# Refining a nanobody against prefoldin subunit 6

The starting design is a 121-residue nanobody (VHH) modelled against prefoldin subunit 6 from Scenedesmaceae. Every structure and binding outcome here is computed rather than measured.

Target sequence: MADPQLAEAVQTFKALQQELQANAQTRQQLISQINETEMVKEELERLDEDSTVYKQIGPAMIKQDLVEAQTNVSKRLEFIQGEMRRVCDKHVALEAKAKEQQALVMKLQAKQQQQQGTAQPAA

Starting nanobody: QVQLVESGGGSVQAGGSLRLSCAASGYTSNIISMAWFRQAPGKGDERVAVIYIFFGLMNYADSVKGRFTISQDNAKNTVYLQMNSLKPEDTALYYCASLVFDDNGRPTRNWGQGTQVTVSS

Folding the sequences together gives this model.
């Protein structure tokens, strides 16, 4: 029979660890998106200034000004970088909560061991 | 590790049209761009068209602008090259390439085997 307080603390710690893992997966996805978007930005910057680009919108293609295309890619990059900062902040907050909950689990485990380990004093 | 398979090459008279296909398989969600290159005998490689997948942006070499059109079908992981008003100078081995990041985060290209296009006078 597990102590109800210990069981609840372990469950909370496991949930926080699951949130940390999910946040780490999101972070990796954002890193990939940042790298991909930066590469597109660099490729567009290597084009001649009077180069023409086209944009596919559904089944149609339209001519797009190069500077506008570069601006759109840069705005996408800024958006992803903003999401990345939010994910990093969430990681710090979750990590702090997980450390507090781990300390609580250890305290409750030690208390339970004291109750089990007080059978006889050394004679 | 994107694998690319081209199709649609062949022989055609000057002024004719051909449509090339490049089917991508493997880890296609990480493809940054798909491009068509060509190599004519005695000449170096030329990138004739590129499409940046996520953004849907396209760019063409001056030599084919107005005659060739690159497009994509997201549902099939396939890019196409529609070639109109073909000239004998367009005779070349056409091959597609994908730009992806490798496991170390470095850009790398994967190449298809190519498909021959021959335009007779």
């Amino acid at each position: 029979m597990a102590d109800p307080q210990l069981a609840e603390a372990v469950q909370t710690f496991k949930a926080l660890q699951q949130e940390l893992q999910a946040n780490a997966q999101t972070r990796q996805q954002l890193i990939s998106q940042i790298n991909e978007t930066e590469m597109v930005k660099e490729e567009l910057e290597r084009l001649d200034e009077d180069s023409t680009v086209y944009k596919q919108i559904g089944p149609a293609m339209i001519k797009q000004d190069l500077v506008e295309a570069q601006t759109n890619v840069s705005k996408r990059l800024e958006f992803i970088q903003g999401e990345m900062r939010r994910v990093c902040d969430k990681h710090v907050a979750l990590e702090a909560k997980a450390k507090e909950q781990q300390a609580l689990v250890m305290k409750l485990q030690a208390k339970q061991q004291q109750q089990q380990g007080t059978a006889q004093p050394a004679a | 590790q994107v694998q690319l398979v081209e199709s649609g090459g062949g022989s055609v008279q000057a002024g004719g049209s051909l449509r090339l296909s490049c089917a991508a398989s493997g880890y296609t969600s990480n493809i940054i761009s798909m491009a068509w290159f060509r190599q004519a005998p005695g000449k170096g490689d030329e990138r004739v068209a590129v499409i940046y997948i996520f953004f849907g942006l396209m760019n063409y070499a001056d030599s084919v602008k107005g005659r060739f059109t690159i497009s994509q079908d997201n549902a099939k992981n396939t890019v196409y090259l529609q070639m109109n008003s073909l000239k004998p100078e367009d005779t070349a081995l056409y091959y597609c390439a994908s730009l992806v990041f490798d496991d170390n985060g470095r850009p790398t290209r994967n190449w298809g085997q190519g498909t021959q296009v021959t335009v007779s006078s």

Residues are numbered sequentially along each chain, not by an antibody scheme.

The nanobody sits across the target's helices and neighboring strands. In CDR2, the backbones of Gly56 and Met58 hydrogen-bond to those of the target's strand residues Gln56 and Tyr54, while the nanobody's Tyr52, Phe54 and Phe55 rest against the helices. Ile32 in CDR1 and Leu99, Phe101 and Pro107 in CDR3 gather around the target's Met39. The nanobody's Arg47 and Arg109 form salt bridges with the target's Glu43.

Each round tests one replacement on the current lead, the best design so far.

## Round 1: F55T

Think of F55T as a downgrade to predicted binding. In CDR2, Phe55 lies against the target's Thr37, Val40, Val73 and Arg76, and its backbone hydrogen-bonds to the target's Lys55. The threonine variant cannot be placed reliably, so its contacts are unknown. A small polar side chain probably cannot cover the same surface. Phe55 stays.

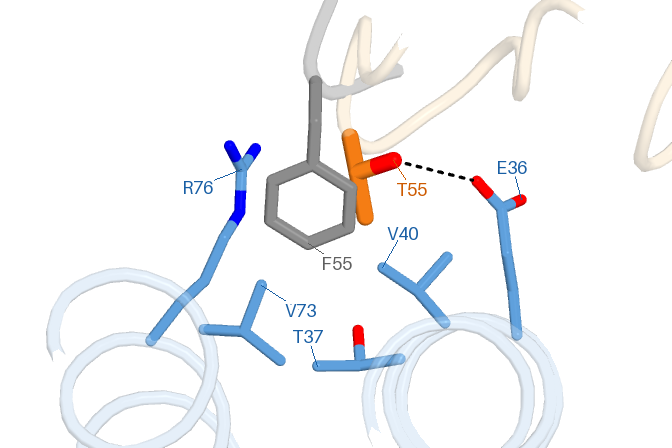
F55T near the target's Glu36, Thr37, Val40, Val73 and Arg76, with the old side chain gray, the new one orange and target residues blue. Dashes in these pictures mark polar contacts in a single prediction; the text goes by what most predictions agree on, which may be fewer bonds.

## Round 2: F54R

F54R is evaluated for its effect on binding, and the prediction is favorable. Phe54 in CDR2 touches the target's Arg76. Arginine instead lies along the target's Glu36 and forms a salt bridge with it, and the nanobody's Phe55 gains contact with Glu36 too. A polar partner for this acidic residue likely explains the gain. F54R joins the current lead.

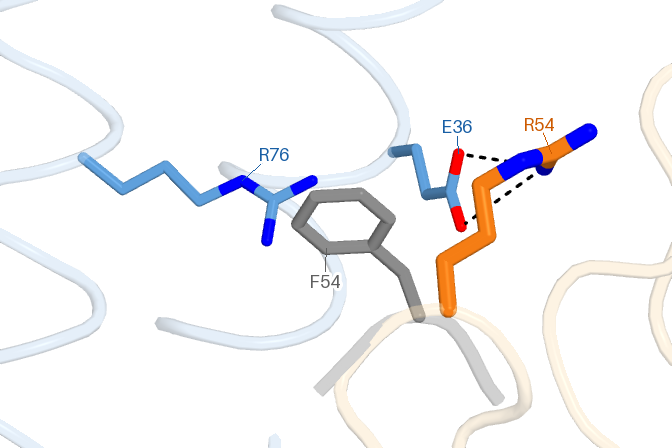
F54R with the target's Glu36 and Arg76.

## Round 3: F101Y

Introduce F101Y and what you get is a decline in predicted binding. Phe101 in CDR3 touches the target's Asn35, Glu36 and Met39. Tyrosine drops the Glu36 contact, while the nanobody's Tyr60 picks up the target's Met61. The added hydroxyl makes no hydrogen bond to the target and may be awkward to accommodate. Phe101 is kept.

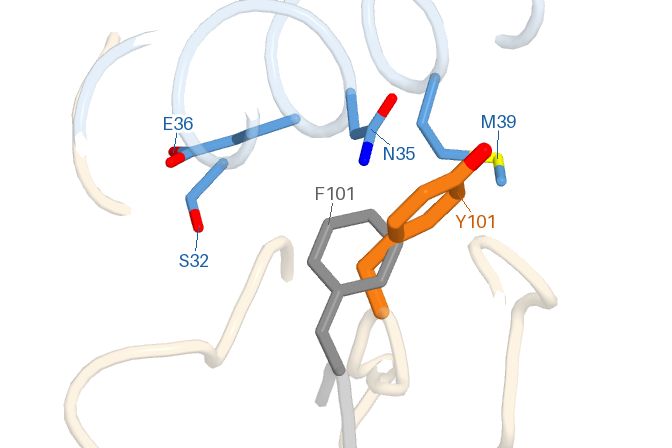
F101Y with the target's Ser32, Asn35, Glu36 and Met39.

## Round 4: P107I

Should P107I be adopted, the target is expected to be held much more weakly. Both proline and isoleucine touch the target's Met39, so the contacts do not explain the drop. Proline restricts the backbone and may help hold CDR3 in shape. It stays.

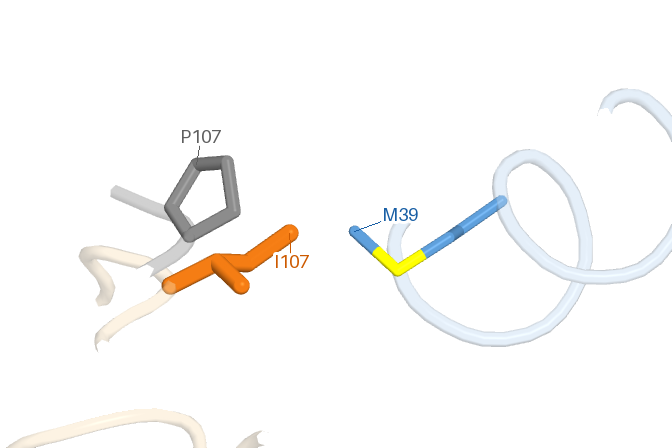
P107I beside the target's Met39.

## Round 5: F55Y

When the F55Y variant is assessed, it is predicted to bind less strongly than the current lead. Tyrosine keeps the ring's contacts with the target's Thr37, Val40, Val73 and Arg76, loses Glu36 and hydrogen-bonds to Thr37. That bond may not repay the cost of taking a hydroxyl out of water and fitting it into a partly nonpolar patch. The lead is unchanged.

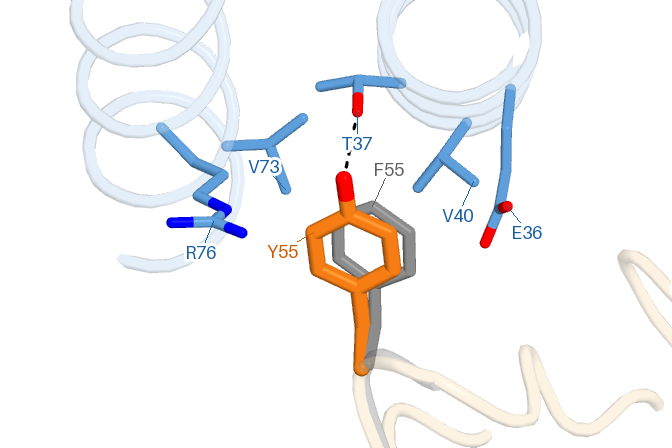
F55Y with the target's Glu36, Thr37, Val40, Val73 and Arg76.

## Round 6: M58L

Think of M58L as a neutral replacement for predicted binding. Like Met58 in CDR2, leucine makes a backbone hydrogen bond with the target's Tyr54 and touches Tyr54 and Met61. Contact with the target's Gln56 disappears, as does that between the nanobody's Leu57 and the target's Lys55. The preserved backbone pairing probably matters more. Met58 remains.

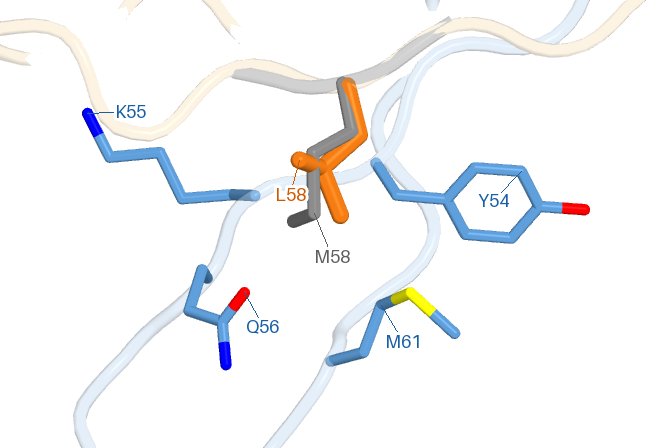
M58L with the target's Tyr54, Lys55, Gln56 and Met61.

## Round 7: Y52W

Y52W is evaluated next, and the computed call on binding is favorable. Tyr52 in CDR2 rests against the target's Val40 and Glu43 and hydrogen-bonds to Glu43. Tryptophan does the same and also reaches the target's Leu44. The larger ring seems to add nonpolar contact while still offering a hydrogen-bond donor, outweighing the lost salt bridge between the nanobody's Arg47 and the target's Glu43. The lead now carries F54R and Y52W.

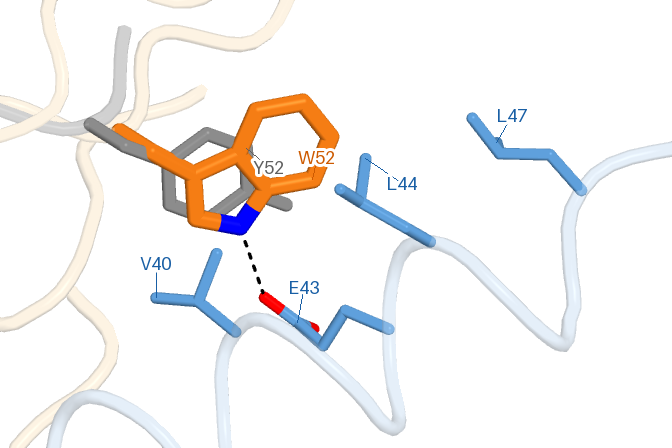
Y52W with the target's Val40, Glu43, Leu44 and Leu47.

## Round 8: L99R

Introduce L99R and you get no real shift in predicted binding. Leu99 in CDR3 touches the target's Met39, whereas arginine forms a salt bridge with the target's Glu43. The nanobody's Arg109 loses its own bridge to that glutamate, so one arginine apparently just takes over from another. Leu99 is retained.

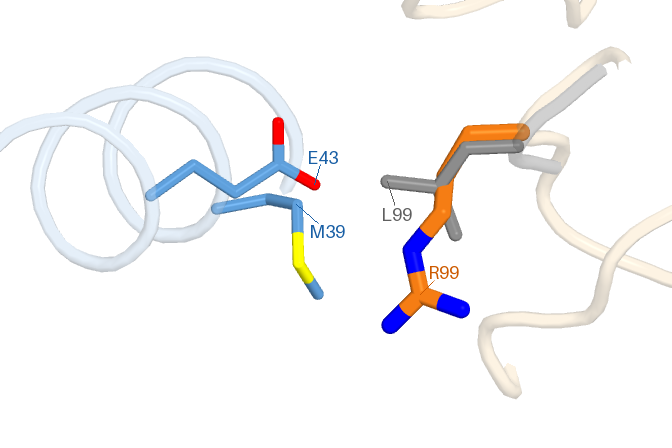
L99R with the target's Met39 and Glu43.

## Round 9: F55W

Should F55W be adopted, the target is expected to be held about as tightly. Tryptophan still covers the target's Thr37, Val40, Val73 and Arg76, but loses the Glu36 contact and the backbone bond to Lys55. Elsewhere, the nanobody's Leu99 gains contact with the target's Glu43, and its Phe101 with the target's Met39. A large, mostly nonpolar ring seems sufficient here, but with no gain, Phe55 stays.

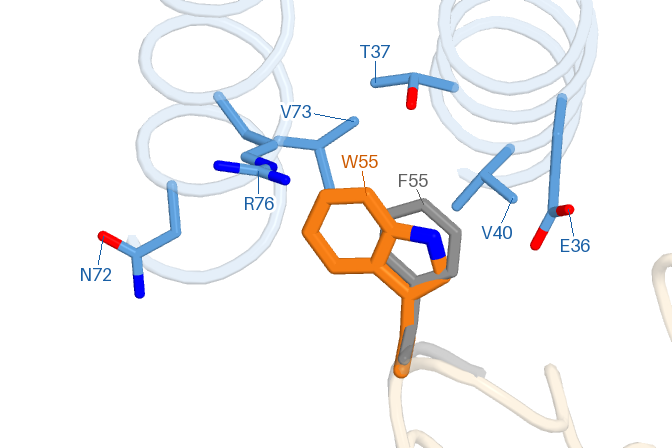
F55W with the target's Glu36, Thr37, Val40, Asn72, Val73 and Arg76.

## Round 10: I32Y

Assessed for binding, the I32Y variant is predicted to be far weaker than the current lead. Tyrosine touches the target's Glu36 and Met39, just as Ile32 does in CDR1. However, the target's Glu43 loses its hydrogen bond with the nanobody's Trp52 and its salt bridge with Arg109, regaining a bridge with Arg47. The bulky ring may disturb the fit of neighboring loops. Ile32 is kept.

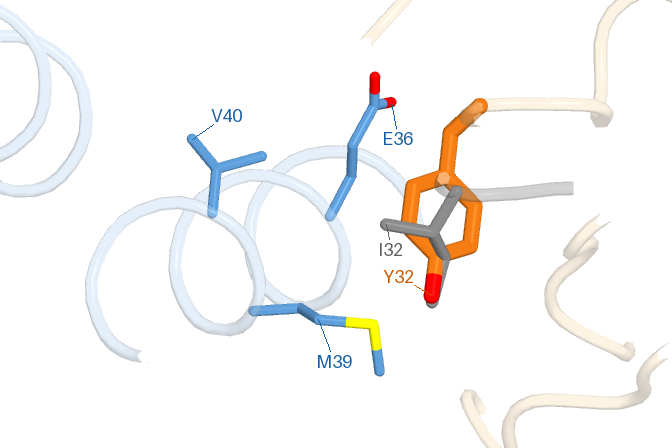
I32Y with the target's Glu36, Met39 and Val40.

## Round 11: M58I

Think of M58I as neutral for modelled binding. Isoleucine keeps the backbone bond to the target's Tyr54 and the contacts with Tyr54 and Met61. It gives up the target's Lys55 and Gln56, and the nanobody's Leu57 also loses Lys55. These contacts appear dispensable. The lead keeps methionine.

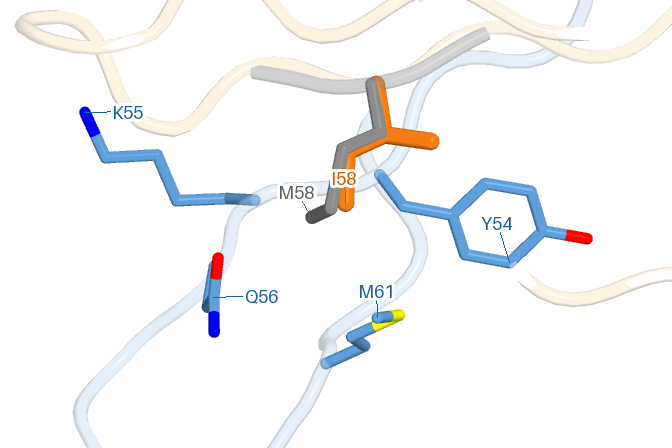
M58I with the target's Tyr54, Lys55, Gln56 and Met61.

## Round 12: F55D

F55D is evaluated for binding, and the prediction is strongly unfavorable. Aspartate keeps the backbone bond to the target's Lys55 and forms a salt bridge with its Arg76, but the ring's packing against Glu36, Thr37, Val40, Val73 and Arg76 is gone. A charge pair seems a poor substitute for covering this patch. Phe55 stays.

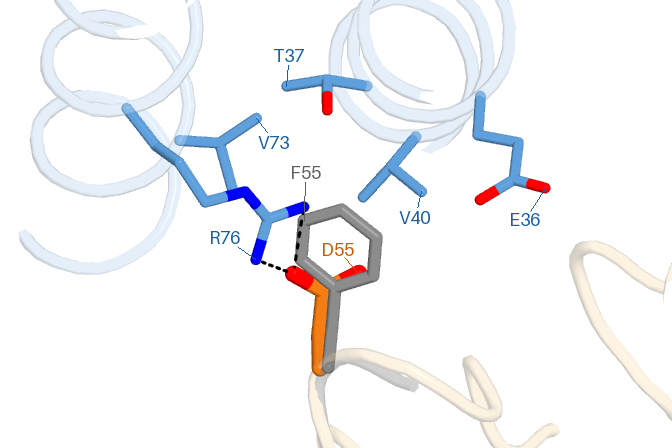
F55D with the target's Glu36, Thr37, Val40, Val73 and Arg76.

## Round 13: R54H

Introduce R54H and predicted binding hardly moves. Histidine still touches the target's Glu36, with a hydrogen bond in place of the salt bridge, and the nanobody's framework Thr69 gains contact with the target's Met61. This suggests that Glu36 welcomes a polar partner without requiring a full positive charge. Arg54 remains.

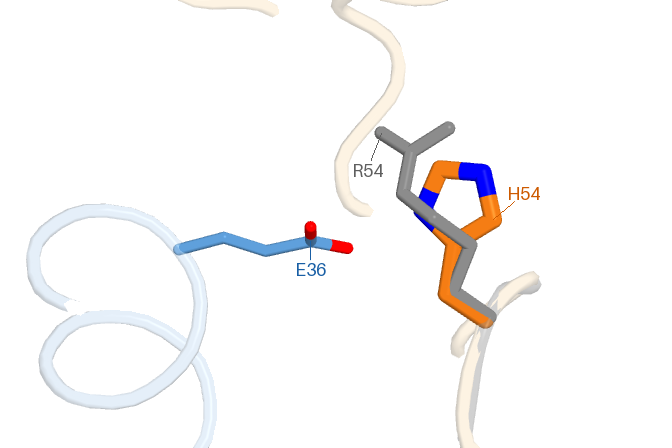
R54H beside the target's Glu36.

## Round 14: M58L

Should M58L be adopted now that the lead carries Trp52, the target is again expected to be held about as tightly. Leucine preserves the backbone bond to the target's Tyr54 and the contacts with Tyr54 and Met61, while shedding Lys55 and Gln56. The position seems tolerant of similar nonpolar side chains. Met58 stays.

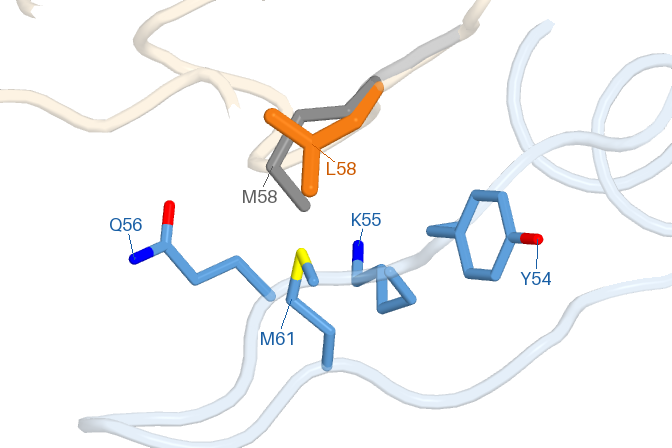
M58L with the target's Tyr54, Lys55, Gln56 and Met61.

## Round 15: F101V

On assessment, the F101V variant is predicted to bind about as strongly as the current lead. In this lead, Phe101 touches the target's Asn35 and Glu36, while valine touches Asn35 and Met39. A ring appears unnecessary, and losing Glu36 is unlikely by itself to explain tyrosine's earlier decline. Phe101 is retained.

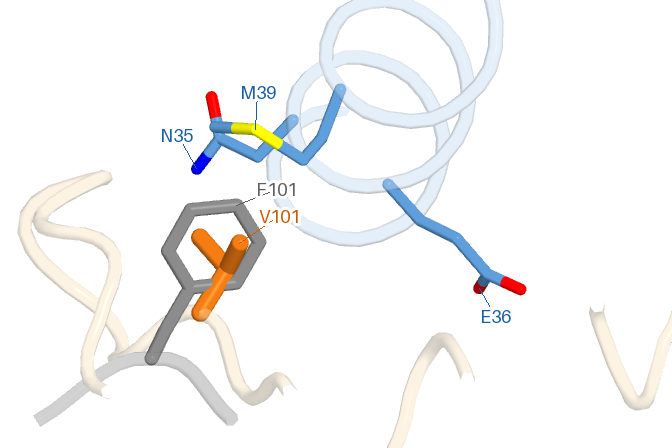
F101V with the target's Asn35, Glu36 and Met39.

## The resulting design

The best design carries F54R and Y52W. Its predicted binding is far better than the starting nanobody's, though confidence in the modelled interface is moderate.

Final nanobody: QVQLVESGGGSVQAGGSLRLSCAASGYTSNIISMAWFRQAPGKGDERVAVIWIRFGLMNYADSVKGRFTISQDNAKNTVYLQMNSLKPEDTALYYCASLVFDDNGRPTRNWGQGTQVTVSS

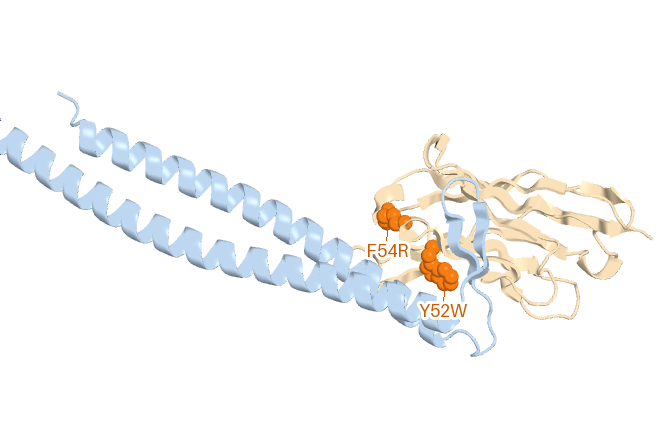
The whole final complex, with the target pale blue, the nanobody pale orange and the side chains that differ from the start as orange spheres.

## What this target wants from a binder

The predictions favor an interface carried by CDR2. At nanobody position 52, they prefer tryptophan, which reaches the target's Val40 and Leu44 while hydrogen-bonding to Glu43. Position 54 suits a polar partner for the target's Glu36, either arginine or histidine. Position 55 calls for phenylalanine or tryptophan over the target's Thr37, Val40, Val73 and Arg76.

The nanobody's position 58 accepts methionine, leucine or isoleucine, all of which preserve backbone pairing with the target's strand. Position 101 tolerates phenylalanine or valine, and position 99 leucine or arginine. Near the target's Met39, the predictions favor keeping the nanobody's Ile32 and Pro107.

They argue against threonine, tyrosine and especially aspartate at 55, tyrosine at 32 or 101, and isoleucine at 107. A new hydrogen bond or salt bridge is best judged together with the contacts it displaces.